Interviewer: What chemical problem does this site pose?

Designer: The target, a Pseudomonas peptidase or one domain of it, offers a helical surface where greasy side chains lie among acids and bases. A binder must cover the former without stranding the charges. Structures and outcomes here are all computed predictions, not measurements.

Interviewer: The target sequence is: MSLTKPNQQLRRDLKEAAALLKWAGVDLYVVSKRMMAAGDEQGAMELMKIAMSLQETEDKLAGYADEVKDCRIIRTAEQRK

The starting nanobody, numbered sequentially along its chain, is: QVQLQESGGGLVQPGGSLRLSCTASESNVTIEAAGWYRQISGKERELVARINLRLGLIDYSDSVKGRFTITRDNTKNTVYLQMNSLKRGDTAVYYCNAFLRSSRGAEDIWGQGTQVTVSS

Folding the sequences together gives this model.
Amino acid sequence: MSLTKPNQQLRRDLKEAAALLKWAGVDLYVVSKRMMAAGDEQGAMELMKIAMSLQETEDKLAGYADEVKDCRIIRTAEQRK
Amino acid sequence: QVQLQESGGGLVQPGGSLRLSCTASESNVTIEAAGWYRQISGKERELVARINLRLGLIDYSDSVKGRFTITRDNTKNTVYLQMNSLKRGDTAVYYCNAFLRSSRGAEDIWGQGTQVTVSS
């Protein structure tokens, strides 16, 4: 059964946020590797910790998007303009 | 909904070359970052190459450095993987993953995969 328009938009918003976090984490990983190669091991480790935190939030938002798809999270009203 | 279509896979002899393409289904989208991954039979999917075109960040796995090159075309809706000096160990299904932006916002999309077989 198709989602209502408010819930389609909610799912898209959650997926967009998750995608942004995923790809920011990928970029931090690449920069971390460059820092390690340049001898800044402490900086590299700090960036990896941030990337892991982004991944944890990405996983949570992706899960919420699945719950919207499965109608376990529901937006019931949309304000008219 | 935007889709990614991979093409360019096939059968090639060791030492040969192939060029994989990954194209967004809509022309009004921009691929801002992308990666190629591969799954060798019986193994987990692994990174091959990735590119962030906004930041100019490119990364390759050690197993393909110097042999593979990732690029994006001028229209910004297609990413390529040029594979040179292919080895039997490069046999795998190759997947494209992209972060792309359209009028609807940013999306993370995977392609369906394309088979590359390196065999004499």

Would a variant with L57V, D59L and R101E outcompete it?

Designer: No, it is predicted to lose heavily, with no reliable pose. In the starting binder's CDR2, Leu57 rests against target Asp27 and Val30, and Asp59 pairs with target Lys33. Arg101 in CDR3 grazes target Glu16. Removing a salt bridge and putting acid near acid could both hurt.

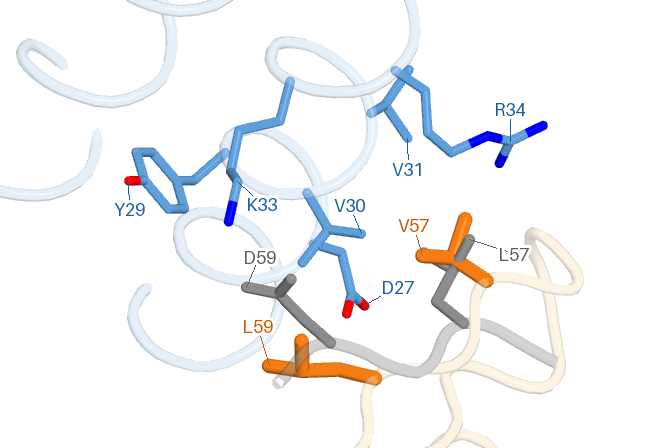
L57V and D59L near target Asp27, Val30 and Lys33, with old side chains gray, new ones orange and target residues blue. Dashes in these pictures mark polar contacts in a single prediction; a bond that most other predictions lack is treated as absent in the text.

Interviewer: Is G105V going to bind worse?

Designer: Yes, worse in the model. Either residue at this CDR3 position only brushes target Glu16, so contacts don't explain it. The loop may need glycine's flexibility.

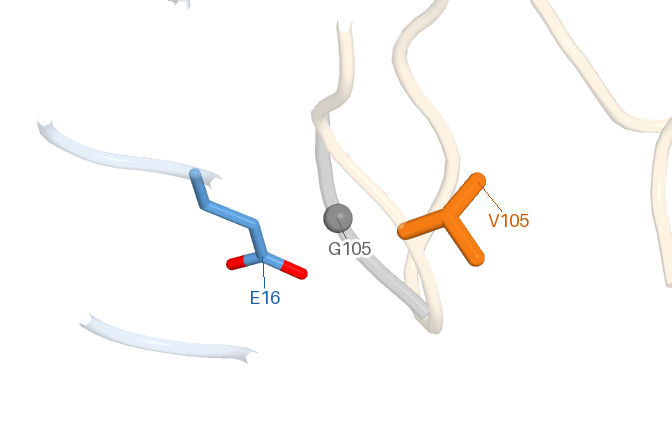
G105V beside target Glu16.

Interviewer: Is F99L tolerated without loss of affinity?

Designer: Yes, and predicted affinity even improves, making this the parent sequence. In CDR3, leucine covers target Ala19, Leu20 and Trp23 just as phenylalanine does. Perhaps a smaller, flexible side chain fits this hydrophobic patch more comfortably.

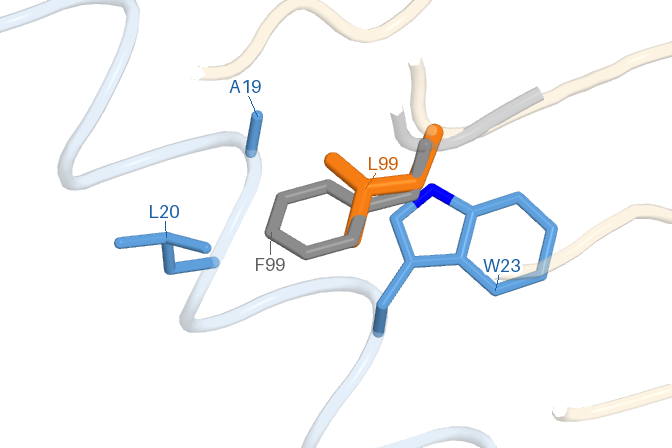
F99L against target Ala19, Leu20 and Trp23.

Interviewer: Is A34L with N97W a gain or a loss?

Designer: Seemingly a large loss, as no dependable complex is predicted. The parent's Ala34 in CDR1 skims target Trp23, and Asn97 in CDR3 hydrogen-bonds to target Lys22. Larger side chains may crowd the site and sacrifice that bond.

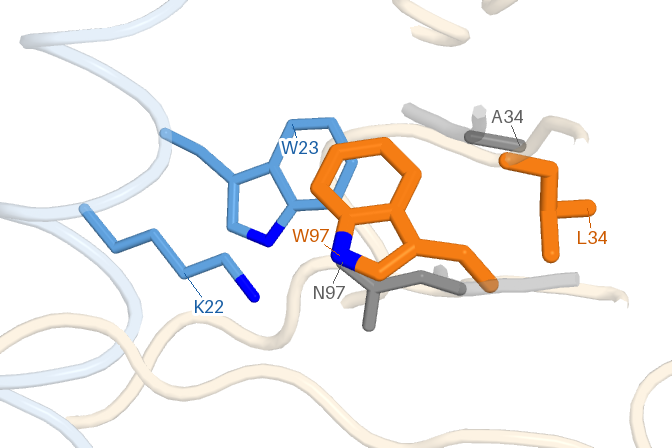
N97W and A34L laid onto the earlier pose, near target Lys22 and Trp23.

Interviewer: Does I58S with G105L give better affinity than the parent sequence?

Designer: No, much poorer predicted affinity. Serine gives up Ile58's faint CDR2 contact with target Val30 and Arg34, while Leu105 still only grazes Glu16. The binder's Leu57 shifts from Asp27 and Val31 to Val30 and Arg34, and the parent's salt bridge from Arg101 to target Glu16 disappears.

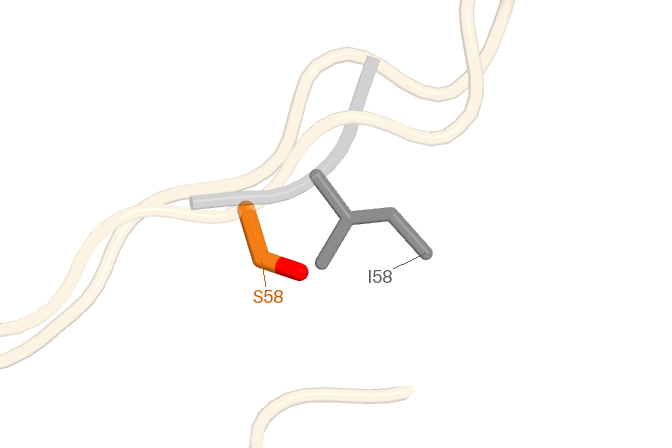
I58S, with no target residue close enough to draw.

Interviewer: By your estimate, does A33Y with L99F strengthen, weaken or preserve binding?

Designer: It weakens it greatly, by this estimate. Tyr33 in CDR1 keeps alanine's contact with target Trp23 and hydrogen-bonds to Asp27, while Phe99 extends to Glu16. But binder Arg101 and Ala106 lose their bonds to Glu16, so the rings may displace CDR3.

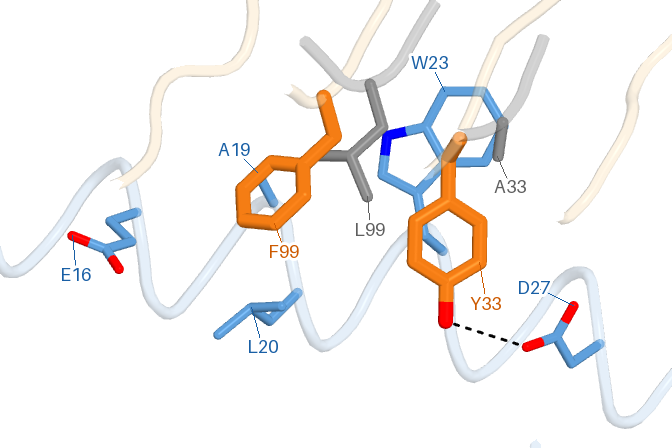
L99F and A33Y near target Glu16, Trp23 and Asp27.

Interviewer: Would L99F with E107G outcompete the parent sequence?

Designer: No, it would plausibly lose by far, according to the model. Phe99 covers leucine's patch, and CDR3 position 107 hardly reaches target Ala19 either way. Arg101 again loses target Glu16, suggesting a disturbed loop.

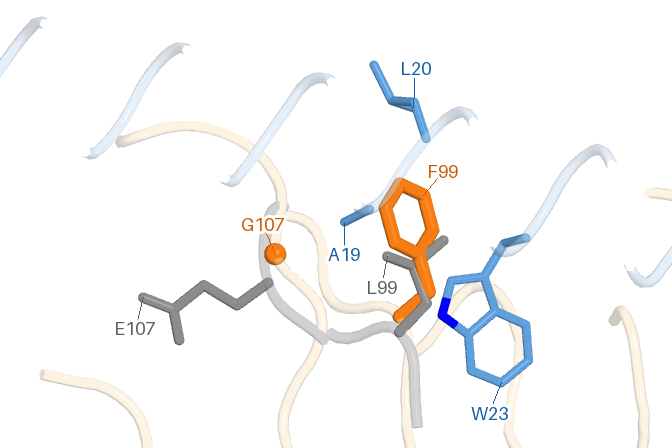
L99F and E107G near target Ala19, Leu20 and Trp23.

Interviewer: Is D59Y going to bind worse?

Designer: Yes, it is expected to. Tyrosine retains target Val30 but cannot form the salt bridge with Lys33. The binder's Arg50 gains contacts with Trp23 and Asp27, apparently without compensating.

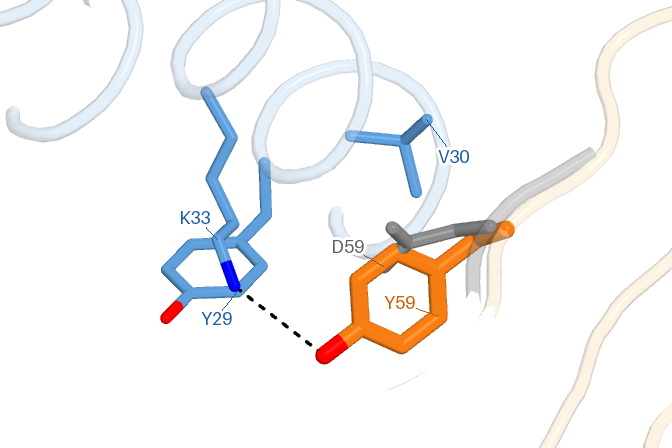
D59Y near target Tyr29, Val30 and Lys33.

Interviewer: Is N52K with A106N tolerated?

Designer: No, much predicted affinity is lost. Lys52 in CDR2 swaps a hydrogen bond to target Asp27 for a salt bridge, and Asn106 in CDR3 adds a hydrogen bond to Glu16 and contact with Leu20. However, Arg101 loses Glu16, Leu57 leaves Val31, and binder Lys65 approaches target Lys33. Those costs may outweigh the new bonds.

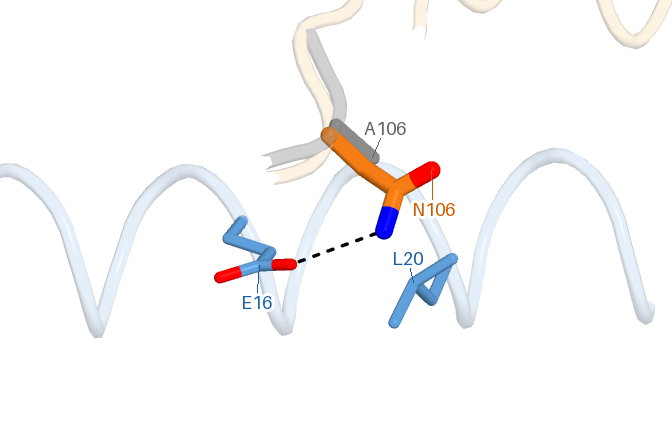
A106N beside target Glu16 and Leu20.

Interviewer: Is L99V a gain or a loss?

Designer: A large predicted loss. Valine keeps target Trp23 but no longer reaches Ala19 or Leu20, and binder Asp108 also leaves Ala19. Leucine seems to offer the necessary reach without phenylalanine's bulk.

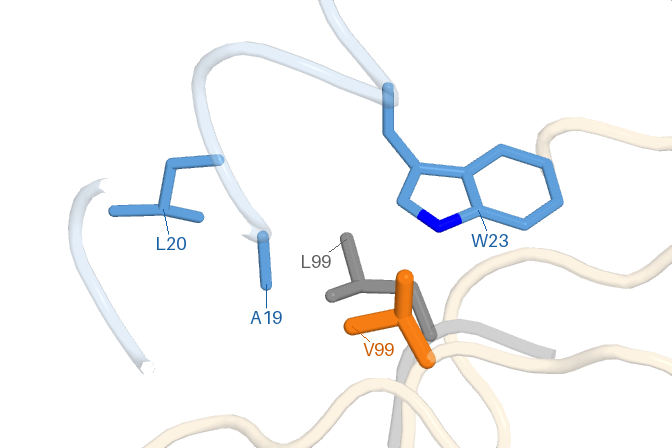
L99V near target Ala19, Leu20 and Trp23.

Interviewer: Does A33M with D108M give better affinity?

Designer: No, the prediction is far poorer, without a credible pose. In the parent, Ala33 touches target Trp23, while Asp108 in CDR3 contacts Ala19, pairs with Lys22 and hydrogen-bonds to Trp23. Methionine cannot replace that polar anchor, though bulk at 33 may also matter.

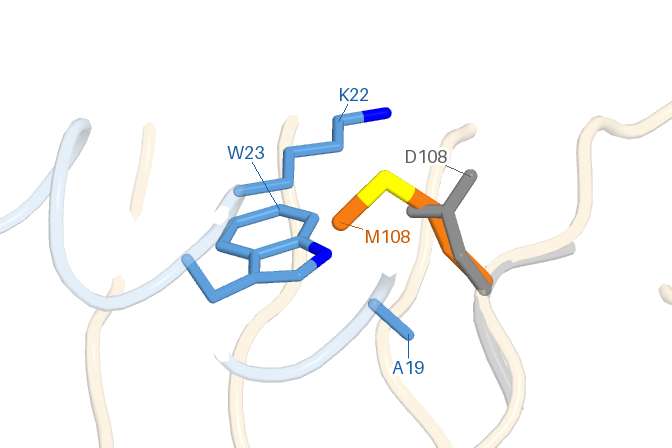
D108M laid onto the earlier pose, near target Ala19, Lys22 and Trp23.

Interviewer: Do R50M, I58E and G105R together strengthen, weaken or preserve binding?

Designer: They weaken it, by this estimate, and the pose changes. Position 50 in CDR2 moves from target Val26 and Val30 to Val30 and Lys33. Glu58 has no lasting contact, and Arg105 drifts from Glu16 toward target Gln55 and Glu56. That rearrangement obscures each mutation's role.

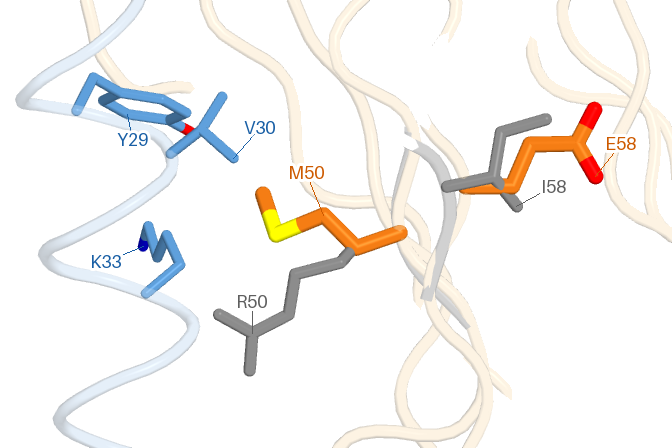
R50M and I58E near target Tyr29, Val30 and Lys33, with the old binder laid onto the new pose.

Interviewer: Would A34V, N52G and I58T together outcompete the parent sequence?

Designer: No, they are predicted to lose badly, in an altered pose. Val34 leaves target Trp23, Gly52 loses the hydrogen bond to Asp27, and Thr58 makes a backbone hydrogen bond with Trp23, away from its former neighbors. Losing the Asp27 bond may let CDR2 slide.

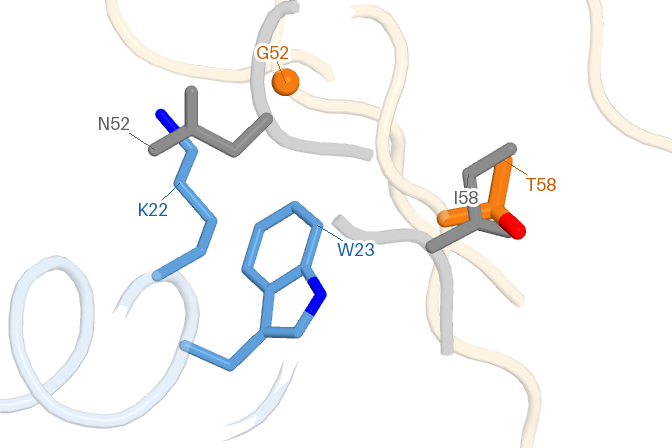
N52G and I58T near target Lys22 and Trp23, with the old binder laid onto the new pose.

Interviewer: Is the variant with A33Y, N52S and L99F going to bind worse?

Designer: Yes, much worse in the model. Tyr33 and Ser52 both hydrogen-bond to target Asp27, and Phe99 covers the usual patch. Yet binder Asp59 and Asp108 stop nestling against target Lys33 and Lys22, respectively. The two rings may again be too bulky.

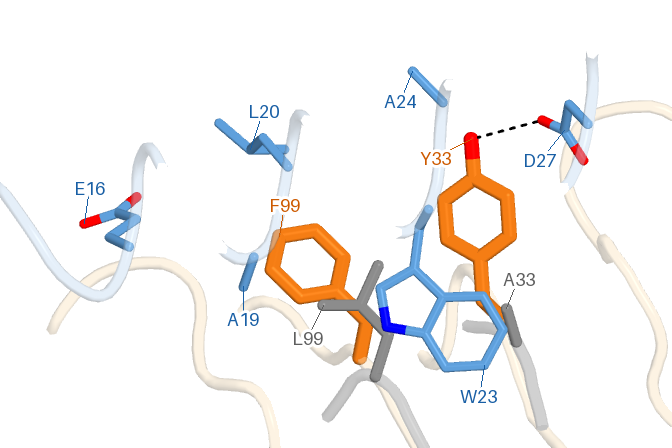
L99F and A33Y near target Ala19, Leu20, Trp23 and Asp27.

Interviewer: Is L57G tolerated?

Designer: No, predicted affinity falls sharply. Leucine lies against target Asp27 and Val31, whereas glycine scarcely reaches Val30. Binder Asn52 and Asp59 lose packing too, suggesting that Leu57 helps seat CDR2.

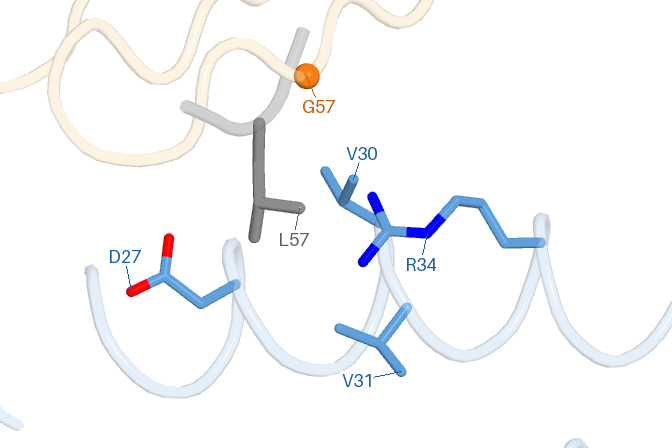
L57G near target Asp27, Val30, Val31 and Arg34.

Interviewer: Is D59N a gain or a loss?

Designer: A loss, as modeled. Asparagine keeps target Val30 but loses Lys33, and binder Leu57 slips off Val31. Since asparagine is about aspartate's size, this and the tyrosine result point to the missing charge.

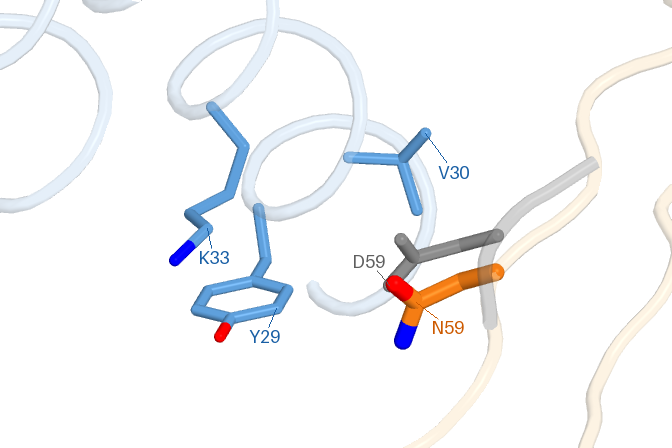
D59N near target Tyr29, Val30 and Lys33.

Interviewer: Do A33G, R50V and R54Q give better affinity?

Designer: Yes, better predicted affinity, so all three enter the parent sequence. Gly33 only skims target Trp23, Val50 keeps Val26 but releases Val30, and CDR2 position 54 has no stable contact either way. Leu57 leaves Val31, while framework Tyr60 gains a backbone hydrogen bond with target Lys33. Less bulk or positive charge may help, but this step cannot separate the mutations.

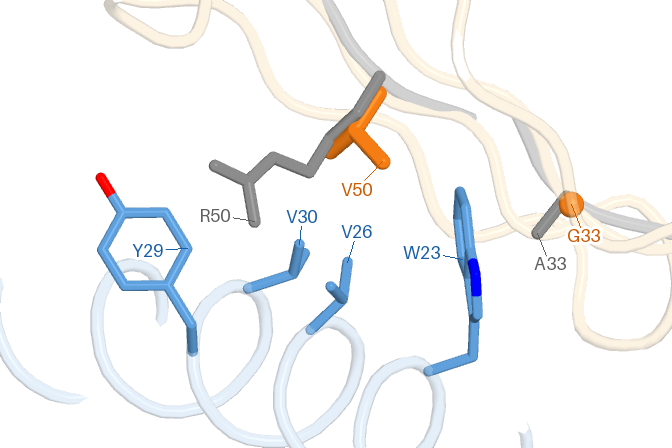
R50V and A33G near target Trp23, Val26 and Val30.

Interviewer: Does N97L with A106K strengthen, weaken or preserve binding?

Designer: It weakens it substantially, by this estimate. Leu97 trades the hydrogen bond to target Lys22 for contact with Trp23. Lys106 keeps the backbone bond to Glu16 and reaches Leu20, but Arg101 loses its Glu16 salt bridge. The added packing seems a poor exchange for those polar links.

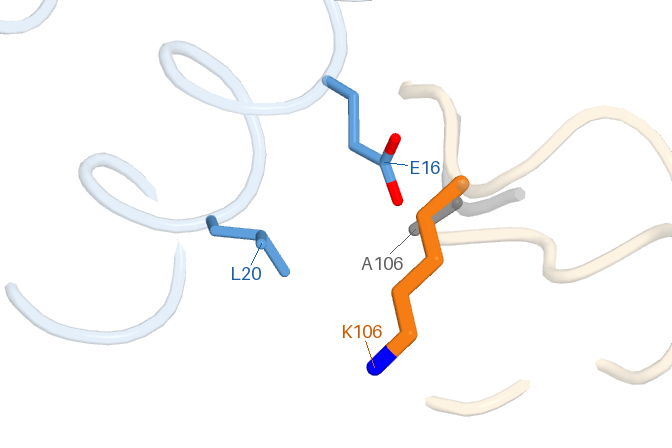
A106K beside target Glu16 and Leu20.

Interviewer: Would N52S with L53A outcompete the parent sequence?

Designer: Yes, the model suggests it would, and both are kept. Ser52 preserves the hydrogen bond to target Asp27 and adds Val26. Ala53 meets Trp23, where leucine has no steady contact. Leu57 leaves Asp27, but binder Gln54 and Leu55 gain backbone hydrogen bonds to it, and framework Leu47 reaches target Tyr29. Together, the smaller residues may let CDR2 settle closer.

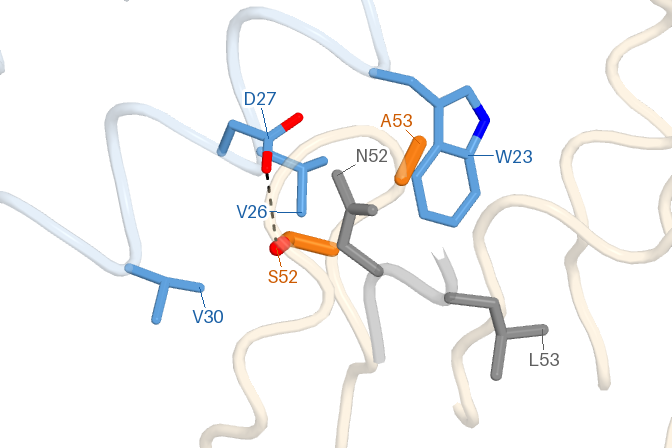
N52S and L53A near target Trp23, Val26 and Asp27.

Interviewer: Which design is best overall?

Designer: The one carrying A33G, R50V, N52S, L53A, R54Q and F99L. It is predicted to bind far better than the start, with a confidently modeled interface.

Its sequence is: QVQLQESGGGLVQPGGSLRLSCTASESNVTIEGAGWYRQISGKERELVAVISAQLGLIDYSDSVKGRFTITRDNTKNTVYLQMNSLKRGDTAVYYCNALLRSSRGAEDIWGQGTQVTVSS

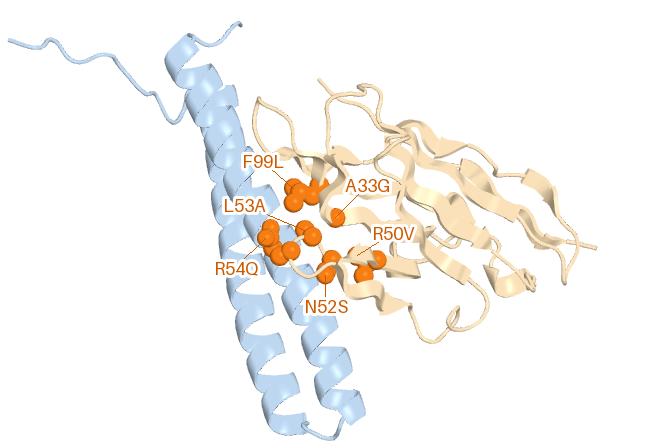
The final complex, with the target pale blue, the binder pale orange and side chains that differ from the start as orange spheres.

Interviewer: What does this target want from a binder?

Designer: The predictions favor modest hydrophobic side chains held between polar anchors. Around target Trp23 and Val26, that means binder Leu99 with compact Val50 and Ala53, while Leu57 covers target Val30 and Arg34. Target Asp27 takes hydrogen bonds from Ser52 and the CDR2 backbone. Binder Asp59 supplies negative charge for Lys33, Asp108 and Asn97 hold Lys22, and the Ala106 backbone meets Glu16.

They disfavor neutralizing Asp59, shortening Leu57 or Leu99, restoring Phe99 and replacing Gly105. Variants that enlarge position 33 or replace Asn97 or Asp108 also fare badly, though always alongside other mutations. Avoid adding a contact at the expense of the loops' existing polar anchors.